Biochemist: What surface does this nanobody cover on its target, the SAV-6107-like HEPN domain-containing protein from Pseudonocardiaceae?

The target: MTTTLDHRDHPQDPLSTVPEPALTLLSQAQRGLADAEVDRDAAQRFATSYLAALRAAAALLALRGRPHRANARPMSVWTLLASVAPEMREWAAFFASCSATRASVQAGITRAVTDRSADDLVRQAGQFVELVERAVHGSR

The starting nanobody, numbered sequentially along its chain: QLQLVESGGGLVQAGGSMRLSCAASGSVDILADGWHRQAPGKQRELVAAIFYEVTAYDDSVKGRFTISRDNTKNTVYLQMNSLKVEDTAVYYCARYPRSYPGKAYWGQGTQVTVSS

Predicted starting complex, target first:
């Protein structure tokens, strides 16, 4: 299955410029993961867990501030995360690599996702959300 | 631990073709792969990706570049056809382990230079 890469995974969701506290976004991410674990629809589990990862990234952006650039072009959440949190650069690149699959699901192309890939993403988003939680709370 | 060996770069005339390879040594279950490129003075950009069985391409290379994976050789490829001068960049493969994608493995970078 071949799709166009979505380099335009811009923060058009409420994540950009939203003045929410980081803890609220993390709580929403955690609830999304819990919901994904019980959803029988693989495409929905994938989309919900990807959204949880986006919310965790937004929480860290809210805490550390969004970068500004002199020639400010729209940037994806993952590009912004990599600049604000270099220690999470690999996670940002990973989620960018599966953003086209998420876009396909949103367009109704559910064959892009299997039960395996959806369950894997639930766990992987969980790993990322946990990492962000530790960064936000400073518990490490 | 996974080590990556990139190969296939070099100098090519515009309109030509080139194939990059990124072979992995070691036994790590890889779920996703990407090829990124960084031209001088520009930010590194993702140009091709495989996530499980889904391939995707940046608009600038769609129809010209093909990413593929050979699991028996634990290798990911980037076939680049109809090369343009603007494709000149250092190309990096990225490989994401299933167990913890946050510990991605990156190649050392391979220079591709397209002359007019």
């Amino acid at each position: 299955m071949t799709t166009t890469l979505d380099h335009r995974d811009h923060p058009q969701d409420p994540l950009s410029t939203v003045p929410e506290p980081a803890l609220t976004l993390l709580s929403q991410a955690q609830r999304g993961l819990a919901d994904a674990e019980v959803d029988r629809d693989a495409a929905q589990r994938f989309a919900t867990s990807y959204l949880a990862a986006l919310r965790a990234a937004a929480a860290l952006l809210a805490l550390r501030g969004r970068p500004h650039r002199a020639n400010a072009r729209p940037m994806s959440v993952w590009t912004l995360l990599a600049s604000v949190a270099p220690e999470m650069r690999e996670w940002a690149a990973f989620f960018a690599s599966c953003s086209a699959t998420r876009a396909s699901v949103q367009a109704g192309i559910t064959r892009a996702v299997t039960d395996r890939s959806a369950d894997d993403l639930v766990r992987q988003a969980g790993q990322f959300v946990e990492l962000v939680e530790r960064a936000v709370h400073g518990s490490r | 631990q996974l080590q990556l060996v990139e190969s296939g770069g070099g100098l090519v005339q515009a309109g030509g073709s080139m194939r990059l390879s990124c072979a992995a040594s070691g036994s790590v279950d890889i779920l996703a792969d990407g090829w990124h490129r960084q031209a001088p003075g520009k930010q590194r950009e993702l140009v091709a990706a495989i996530f499980y069985e889904v391939t995707a391409y940046d608009d600038s290379v769609k129809g010209r570049f093909t990413i593929s994976r050979d699991n028996t050789k634990n290798t990911v490829y980037l076939q680049m056809n109809s090369l343009k001068v603007e494709d000149t960049a250092v190309y990096y493969c990225a490989r994401y382990p299933r167990s913890y994608p946050g510990k991605a493995y990156w190649g050392q970078g391979t220079q591709v230079t397209v002359s007019s």

Structural biologist: A largely helical face, where the target's aromatic Trp91 and Phe94 lie alongside polar Glu90, Asp120, Arg123 and Gln124. Every structure and outcome here comes from computer prediction, with no experiment behind it.

Biochemist: In the nanobody's CDR3 loop, Gly102 grazes target Glu90 and Trp91. What does glycine 102 to threonine do?

Structural biologist: It is predicted to weaken binding greatly. The mutant cannot be placed reliably; perhaps a side chain branching next to the backbone fits poorly here.

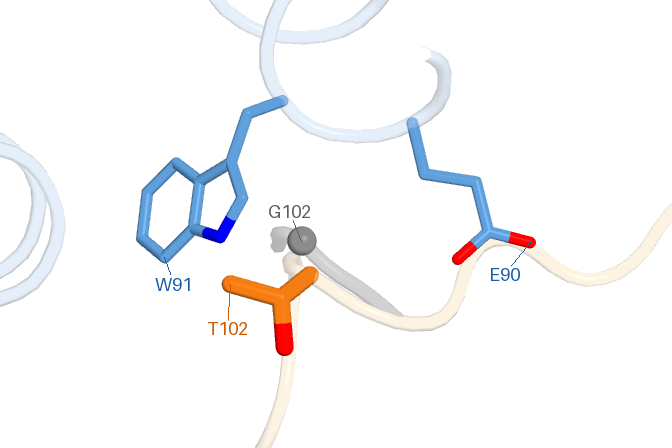
Glycine 102 to threonine, with the old residue gray, the new one orange, and target Glu90 and Trp91 blue. These views use one predicted model apiece and draw its polar contacts as dashes; the description keeps to bonds found in a majority of the models.

Biochemist: And arginine 98 to serine? This CDR3 arginine forms a salt bridge with target Asp120 and backbone hydrogen bonds with Arg123 and Gln124, though Arg116 and Arg123 bring like charges close.

Structural biologist: That is predicted to be highly deleterious. No dependable complex emerges, plausibly because serine cannot replace the charge pairing.

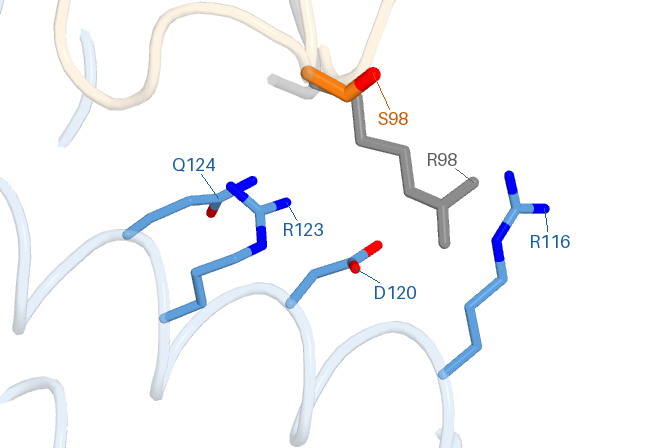
Arginine 98 to serine, overlaid on the earlier pose beside target Arg116, Asp120, Arg123 and Gln124.

Biochemist: What about glycine 102 to leucine, at that light contact with target Glu90 and Trp91?

Structural biologist: It is predicted to strengthen binding and becomes the running best. Leucine rests against target Trp91, Phe94 and Gln124, and the nanobody's Leu31 and Phe51 gain contacts. Covering the aromatic rings probably outweighs the backbone hydrogen bonds lost nearby.

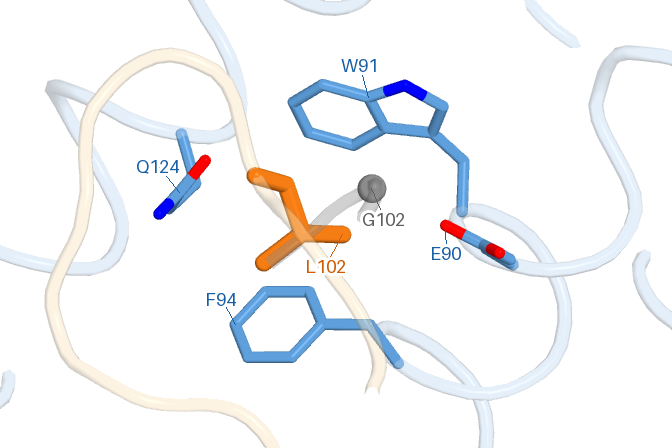
Glycine 102 to leucine, with target Glu90, Trp91, Phe94 and Gln124.

Biochemist: Glu53 in CDR2 has no consistent partner on the target. Does glutamate 53 to glycine matter?

Structural biologist: The mutation is predicted to be neutral and is not kept. Glycine finds no partner either, which likely explains it.

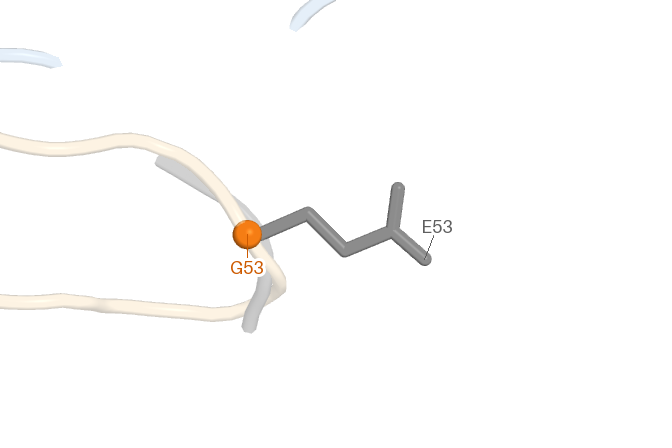
Glutamate 53 to glycine, with no target residue near enough to show.

Biochemist: Suppose leucine 31 to asparagine accompanies tyrosine 100 to threonine. Leu31, in CDR1, touches target Phe94, Asp120 and Gln124; Tyr100, in CDR3, hydrogen-bonds to Asp120 and lies against Arg123, Gln124 and Gln127.

Structural biologist: The pair is predicted to impair binding severely. The nanobody's placement becomes uncertain. Smaller polar residues may give up too much packing, but their effects cannot be separated here.

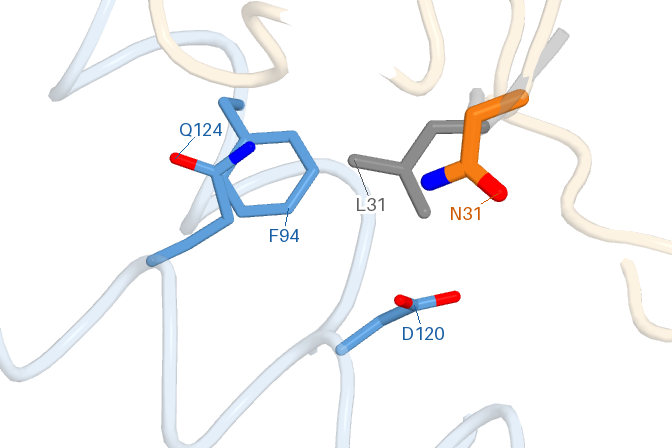
Leucine 31 to asparagine, overlaid on the earlier pose beside target Phe94, Asp120 and Gln124.

Biochemist: And leucine 31 to phenylalanine alone, against target Phe94, Asp120 and Gln124?

Structural biologist: This mutant is predicted to bind more weakly. The ring keeps Phe94 and Asp120 but not Gln124, and may be too bulky for the site.

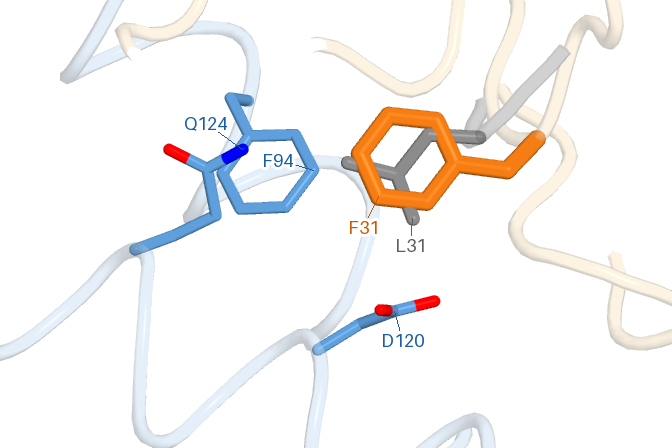
Leucine 31 to phenylalanine, with target Phe94, Asp120 and Gln124.

Biochemist: Take leucine 31 to isoleucine at that same site, plus alanine 104 to arginine in CDR3, where alanine contacts target Glu90 and makes a backbone hydrogen bond to it.

Structural biologist: Together they are predicted to be very damaging. Ile31 touches only target Phe94, Arg104 lies against Glu90, and the nanobody's Arg98 stops packing against Asp120. CDR3 may be disturbed, though this mutant cannot say by which mutation.

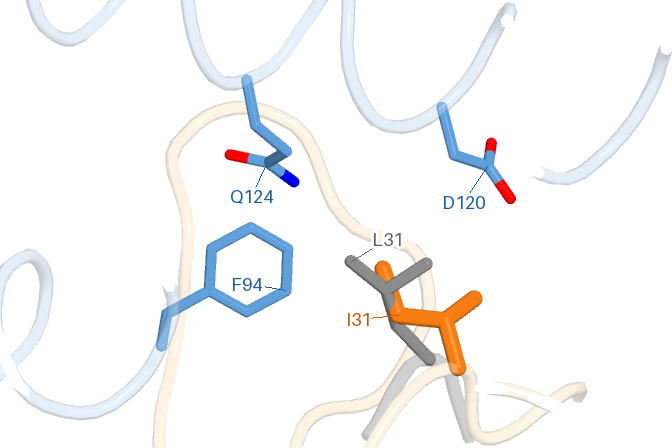
Leucine 31 to isoleucine, with target Phe94, Asp120 and Gln124.

Biochemist: What of arginine 98 to tryptophan, where arginine pairs with target Asp120 near Arg116?

Structural biologist: It is predicted to weaken binding sharply. No convincing arrangement remains, suggesting that bulk cannot substitute for positive charge.

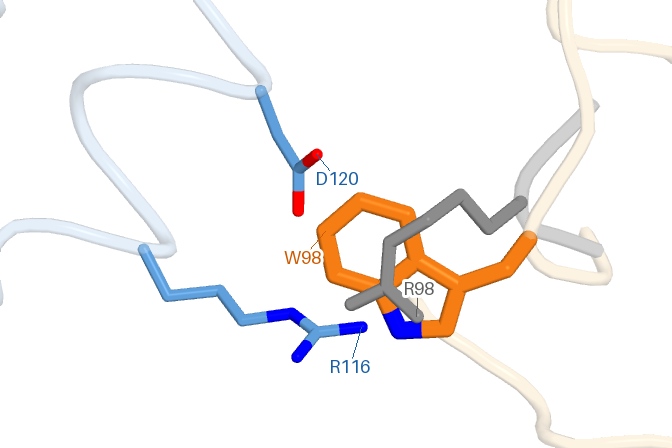
Arginine 98 to tryptophan, overlaid on the earlier pose beside target Arg116 and Asp120.

Biochemist: In CDR3, Ser99 and Ala104 make backbone hydrogen bonds with target Gln124 and Glu90, respectively. How does serine 99 to asparagine fare with alanine 104 to asparagine?

Structural biologist: The combination is predicted to be strongly deleterious. Its geometry is too uncertain to read; either larger side chain might crowd the loop.

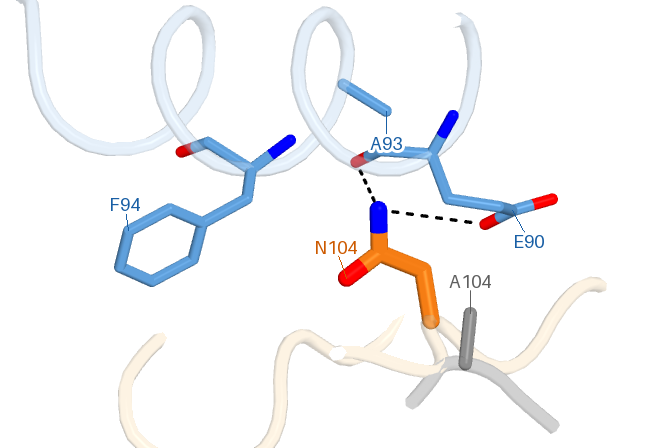
Alanine 104 to asparagine, with target Glu90, Ala93 and Phe94.

Biochemist: And serine 99 to arginine with leucine 102 to isoleucine? Both old residues meet target Gln124, and the leucine also covers Trp91 and Phe94.

Structural biologist: That is predicted to impair binding. Both positions keep their partners, but nanobody Leu31 and Arg98 lose packing against target Gln124 and Asp120, respectively. Either mutation could be nudging its neighbors.

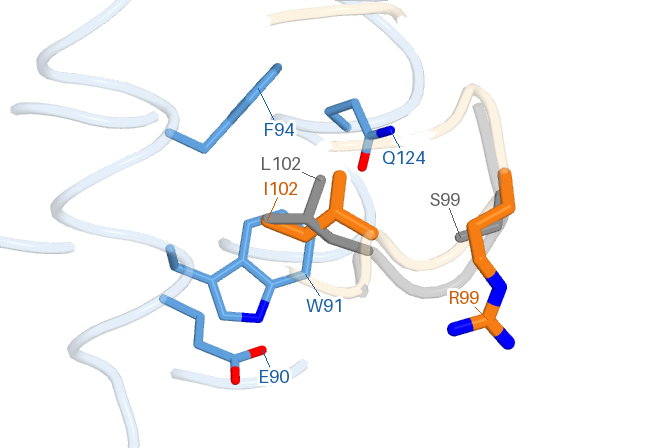
Leucine 102 to isoleucine and serine 99 to arginine, with target Glu90, Trp91, Phe94 and Gln124.

Biochemist: Val54 in CDR2 sits against target Ala100 and Ala112. What about valine 54 to alanine?

Structural biologist: It is predicted to be tolerated, without displacing the running best. Alanine only brushes target Ala100 and Thr101, while nanobody Tyr96 gains packing against Glu90. The valine's contacts seem dispensable.

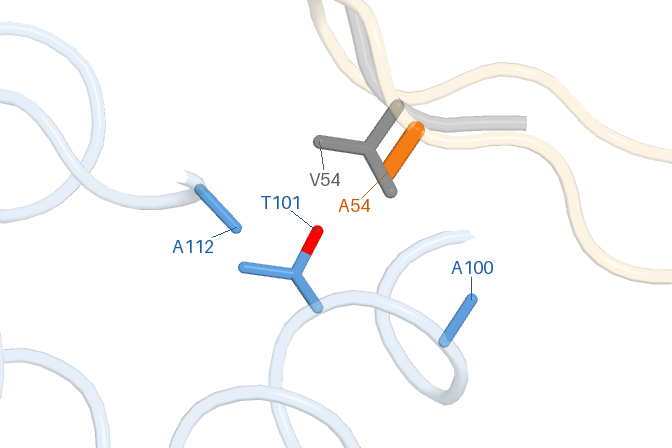
Valine 54 to alanine, with target Ala100, Thr101 and Ala112.

Biochemist: Consider leucine 31 to isoleucine with proline 101 to valine. The leucine meets target Phe94, Asp120 and Gln124; the CDR3 proline scarcely reaches Gln127.

Structural biologist: This mutant is predicted to bind far more weakly. Ile31 retains only Phe94, and Val101 skims Gln127. Nanobody Ser99 and Tyr100 lose hydrogen bonds, so the pair may reshape CDR3.

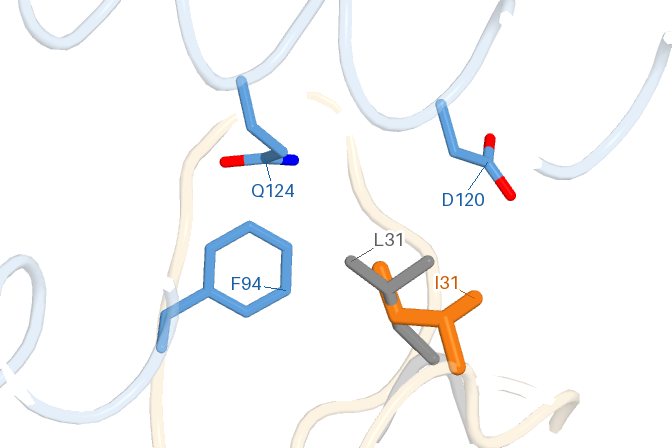
Leucine 31 to isoleucine, beside target Phe94, Asp120 and Gln124.

Biochemist: What does leucine 102 to valine do against target Trp91, Phe94 and Gln124?

Structural biologist: It is predicted to be highly damaging. Valine keeps those partners and adds a backbone hydrogen bond to Gln124, but nanobody Tyr96 loses its bond to the backbone of target Glu90. As with threonine, branching beside the backbone may be the trouble.

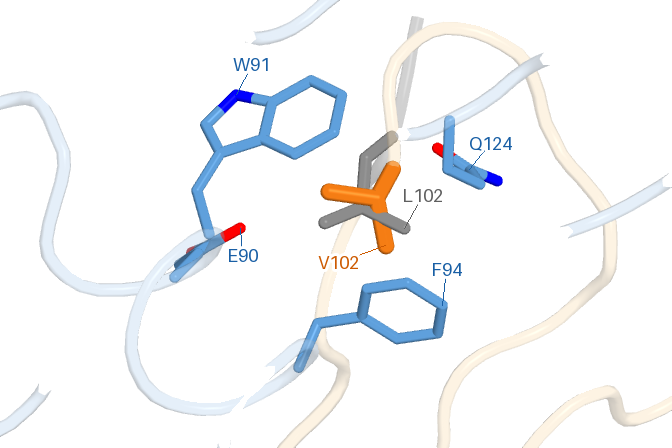
Leucine 102 to valine, with target Glu90, Trp91, Phe94 and Gln124.

Biochemist: And tyrosine 100 to asparagine, where the ring lies along target Arg123, Gln124 and Gln127 and the residue hydrogen-bonds to Asp120?

Structural biologist: That is predicted to weaken binding greatly. There is no trustworthy placement; asparagine is probably too short to span that surface.

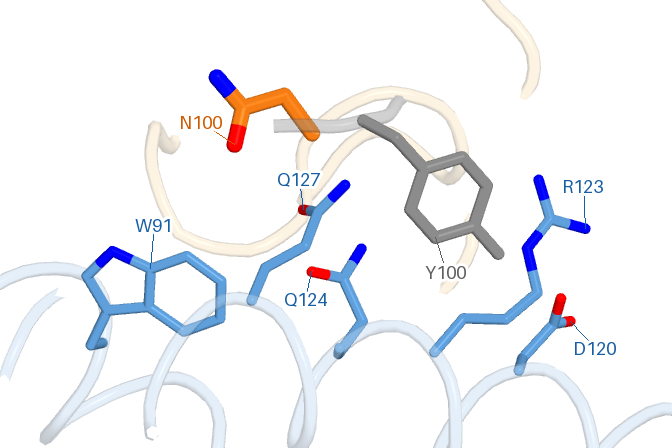
Tyrosine 100 to asparagine, overlaid on the earlier pose beside target Trp91, Asp120, Arg123, Gln124 and Gln127.

Biochemist: With Leu102 in the nanobody, how does arginine 98 to serine fare at the salt bridge to target Asp120?

Structural biologist: Again it is predicted to be severely deleterious. Serine makes no lasting contact, supporting the importance of that bridge.

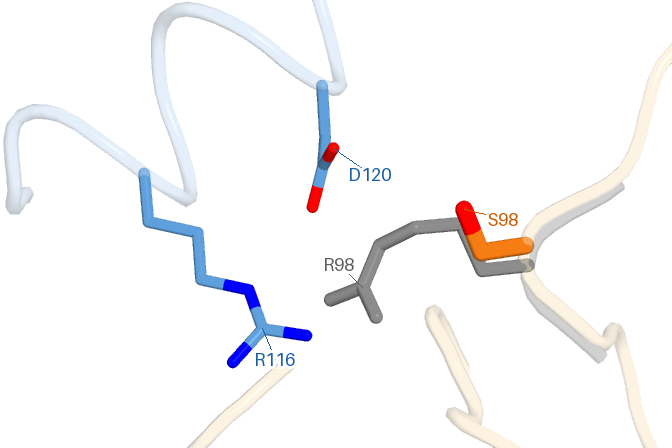
Arginine 98 to serine, with target Arg116 and Asp120.

Biochemist: What about leucine 31 to isoleucine by itself, where leucine touches target Phe94, Asp120 and Gln124?

Structural biologist: It is predicted to improve binding and joins Leu102 in the running best. Isoleucine touches only Phe94, so the contacts do not explain the gain. The earlier Ile31 pairs presumably suffer from Arg104 and Val101, at least in that combination.

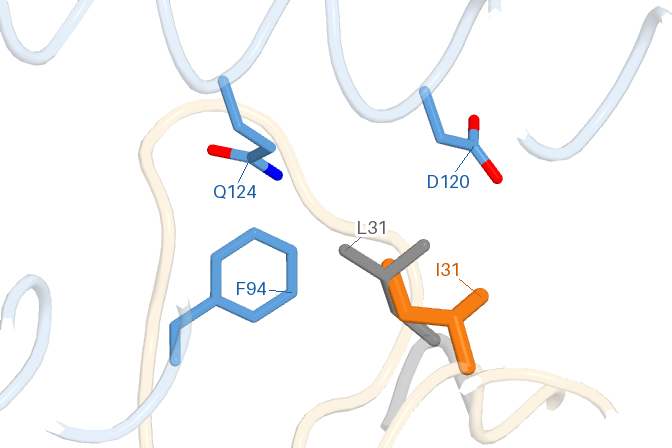
Leucine 31 to isoleucine, near target Phe94, Asp120 and Gln124.

Biochemist: And threonine 55 to proline with leucine 102 to glycine? The CDR2 threonine grazes target Ala100, while the leucine covers Trp91, Phe94 and Gln124.

Structural biologist: The pair is predicted to be advantageous, and both are carried forward. Pro55 brushes target Ala100, and Gly102 brushes Glu90 and Trp91. The nanobody shifts, trading some contacts for others: its Ile31 reaches Asp120, its Leu46 moves from Ala96 to Ala93, and its Arg98 gains a backbone hydrogen bond with Arg123. This reseating may be the reason, though neither mutation can be credited alone.

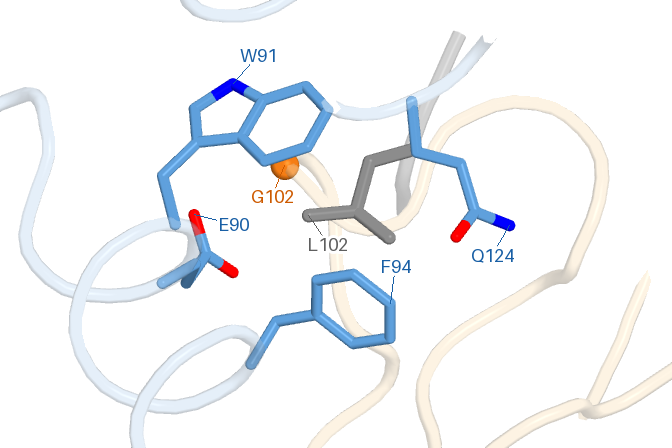
Leucine 102 to glycine, with target Glu90, Trp91, Phe94 and Gln124.

Biochemist: From there, what does glycine 102 to glutamine do to the faint contact with target Glu90 and Trp91?

Structural biologist: It is predicted to impair binding greatly. Glutamine leans on Trp91, several contacts revert to the previous arrangement, and nanobody Ser99 loses backbone hydrogen bonds with target Arg123 and Gln127. The long polar side chain may undo the reseating.

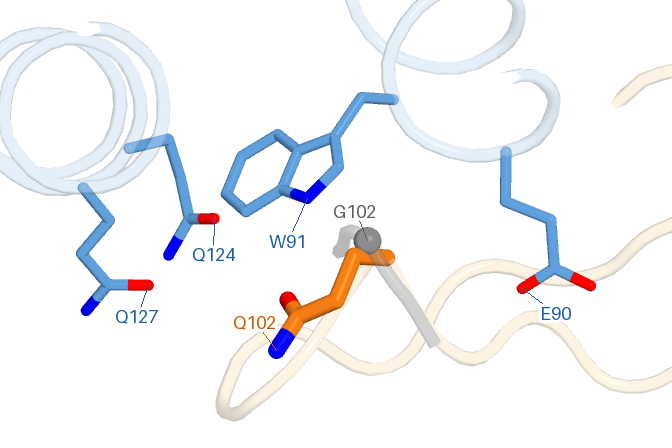
Glycine 102 to glutamine, with target Glu90, Trp91, Gln124 and Gln127.

Biochemist: Which design ranks highest overall?

Structural biologist: The one differing from the start by leucine 31 to isoleucine and threonine 55 to proline, which is predicted to bind far more tightly than the starting nanobody.

Its sequence: QLQLVESGGGLVQAGGSMRLSCAASGSVDIIADGWHRQAPGKQRELVAAIFYEVPAYDDSVKGRFTISRDNTKNTVYLQMNSLKVEDTAVYYCARYPRSYPGKAYWGQGTQVTVSS

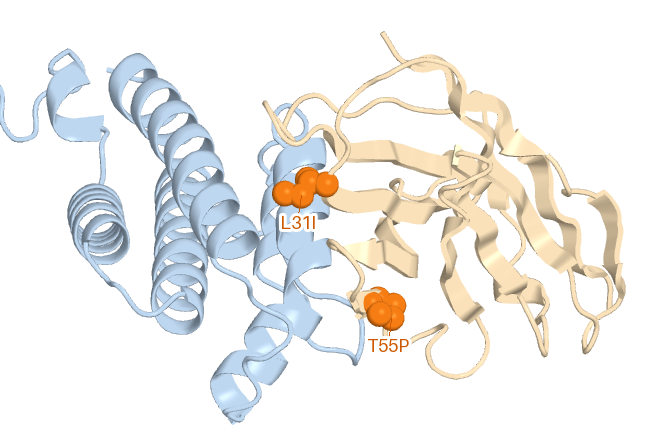
The whole final complex, target pale blue and nanobody pale orange, with side chains that differ from the start as orange spheres.

Biochemist: So what does this target want from a binder?

Structural biologist: The predictions favor hydrophobic cover for target Trp91 and Phe94, supplied by the nanobody's Ile31, Phe51, Tyr96, Tyr100 and Pro101. Around that, nanobody Arg98 pairs with Asp120, Asp29 pairs with Arg116, and Trp106 hydrogen-bonds to Glu90. For Asp29, Phe51, Tyr96 and Trp106, the evidence is modelled contacts alone.

In the binder, the clearest preferences are a long positive side chain at 98, tyrosine's broad ring at 100, and an aliphatic residue at 31, ideally isoleucine. Position 102 depends on context, suiting leucine in one arrangement and glycine alongside Pro55, while 53 and 54 tolerate trimming. The predictions disfavor replacing Arg98, shrinking Tyr100, phenylalanine at 31, and threonine, valine or glutamine at 102. Enlarging Ser99 or Ala104, or replacing Pro101, also looks risky, though only paired mutations suggest it.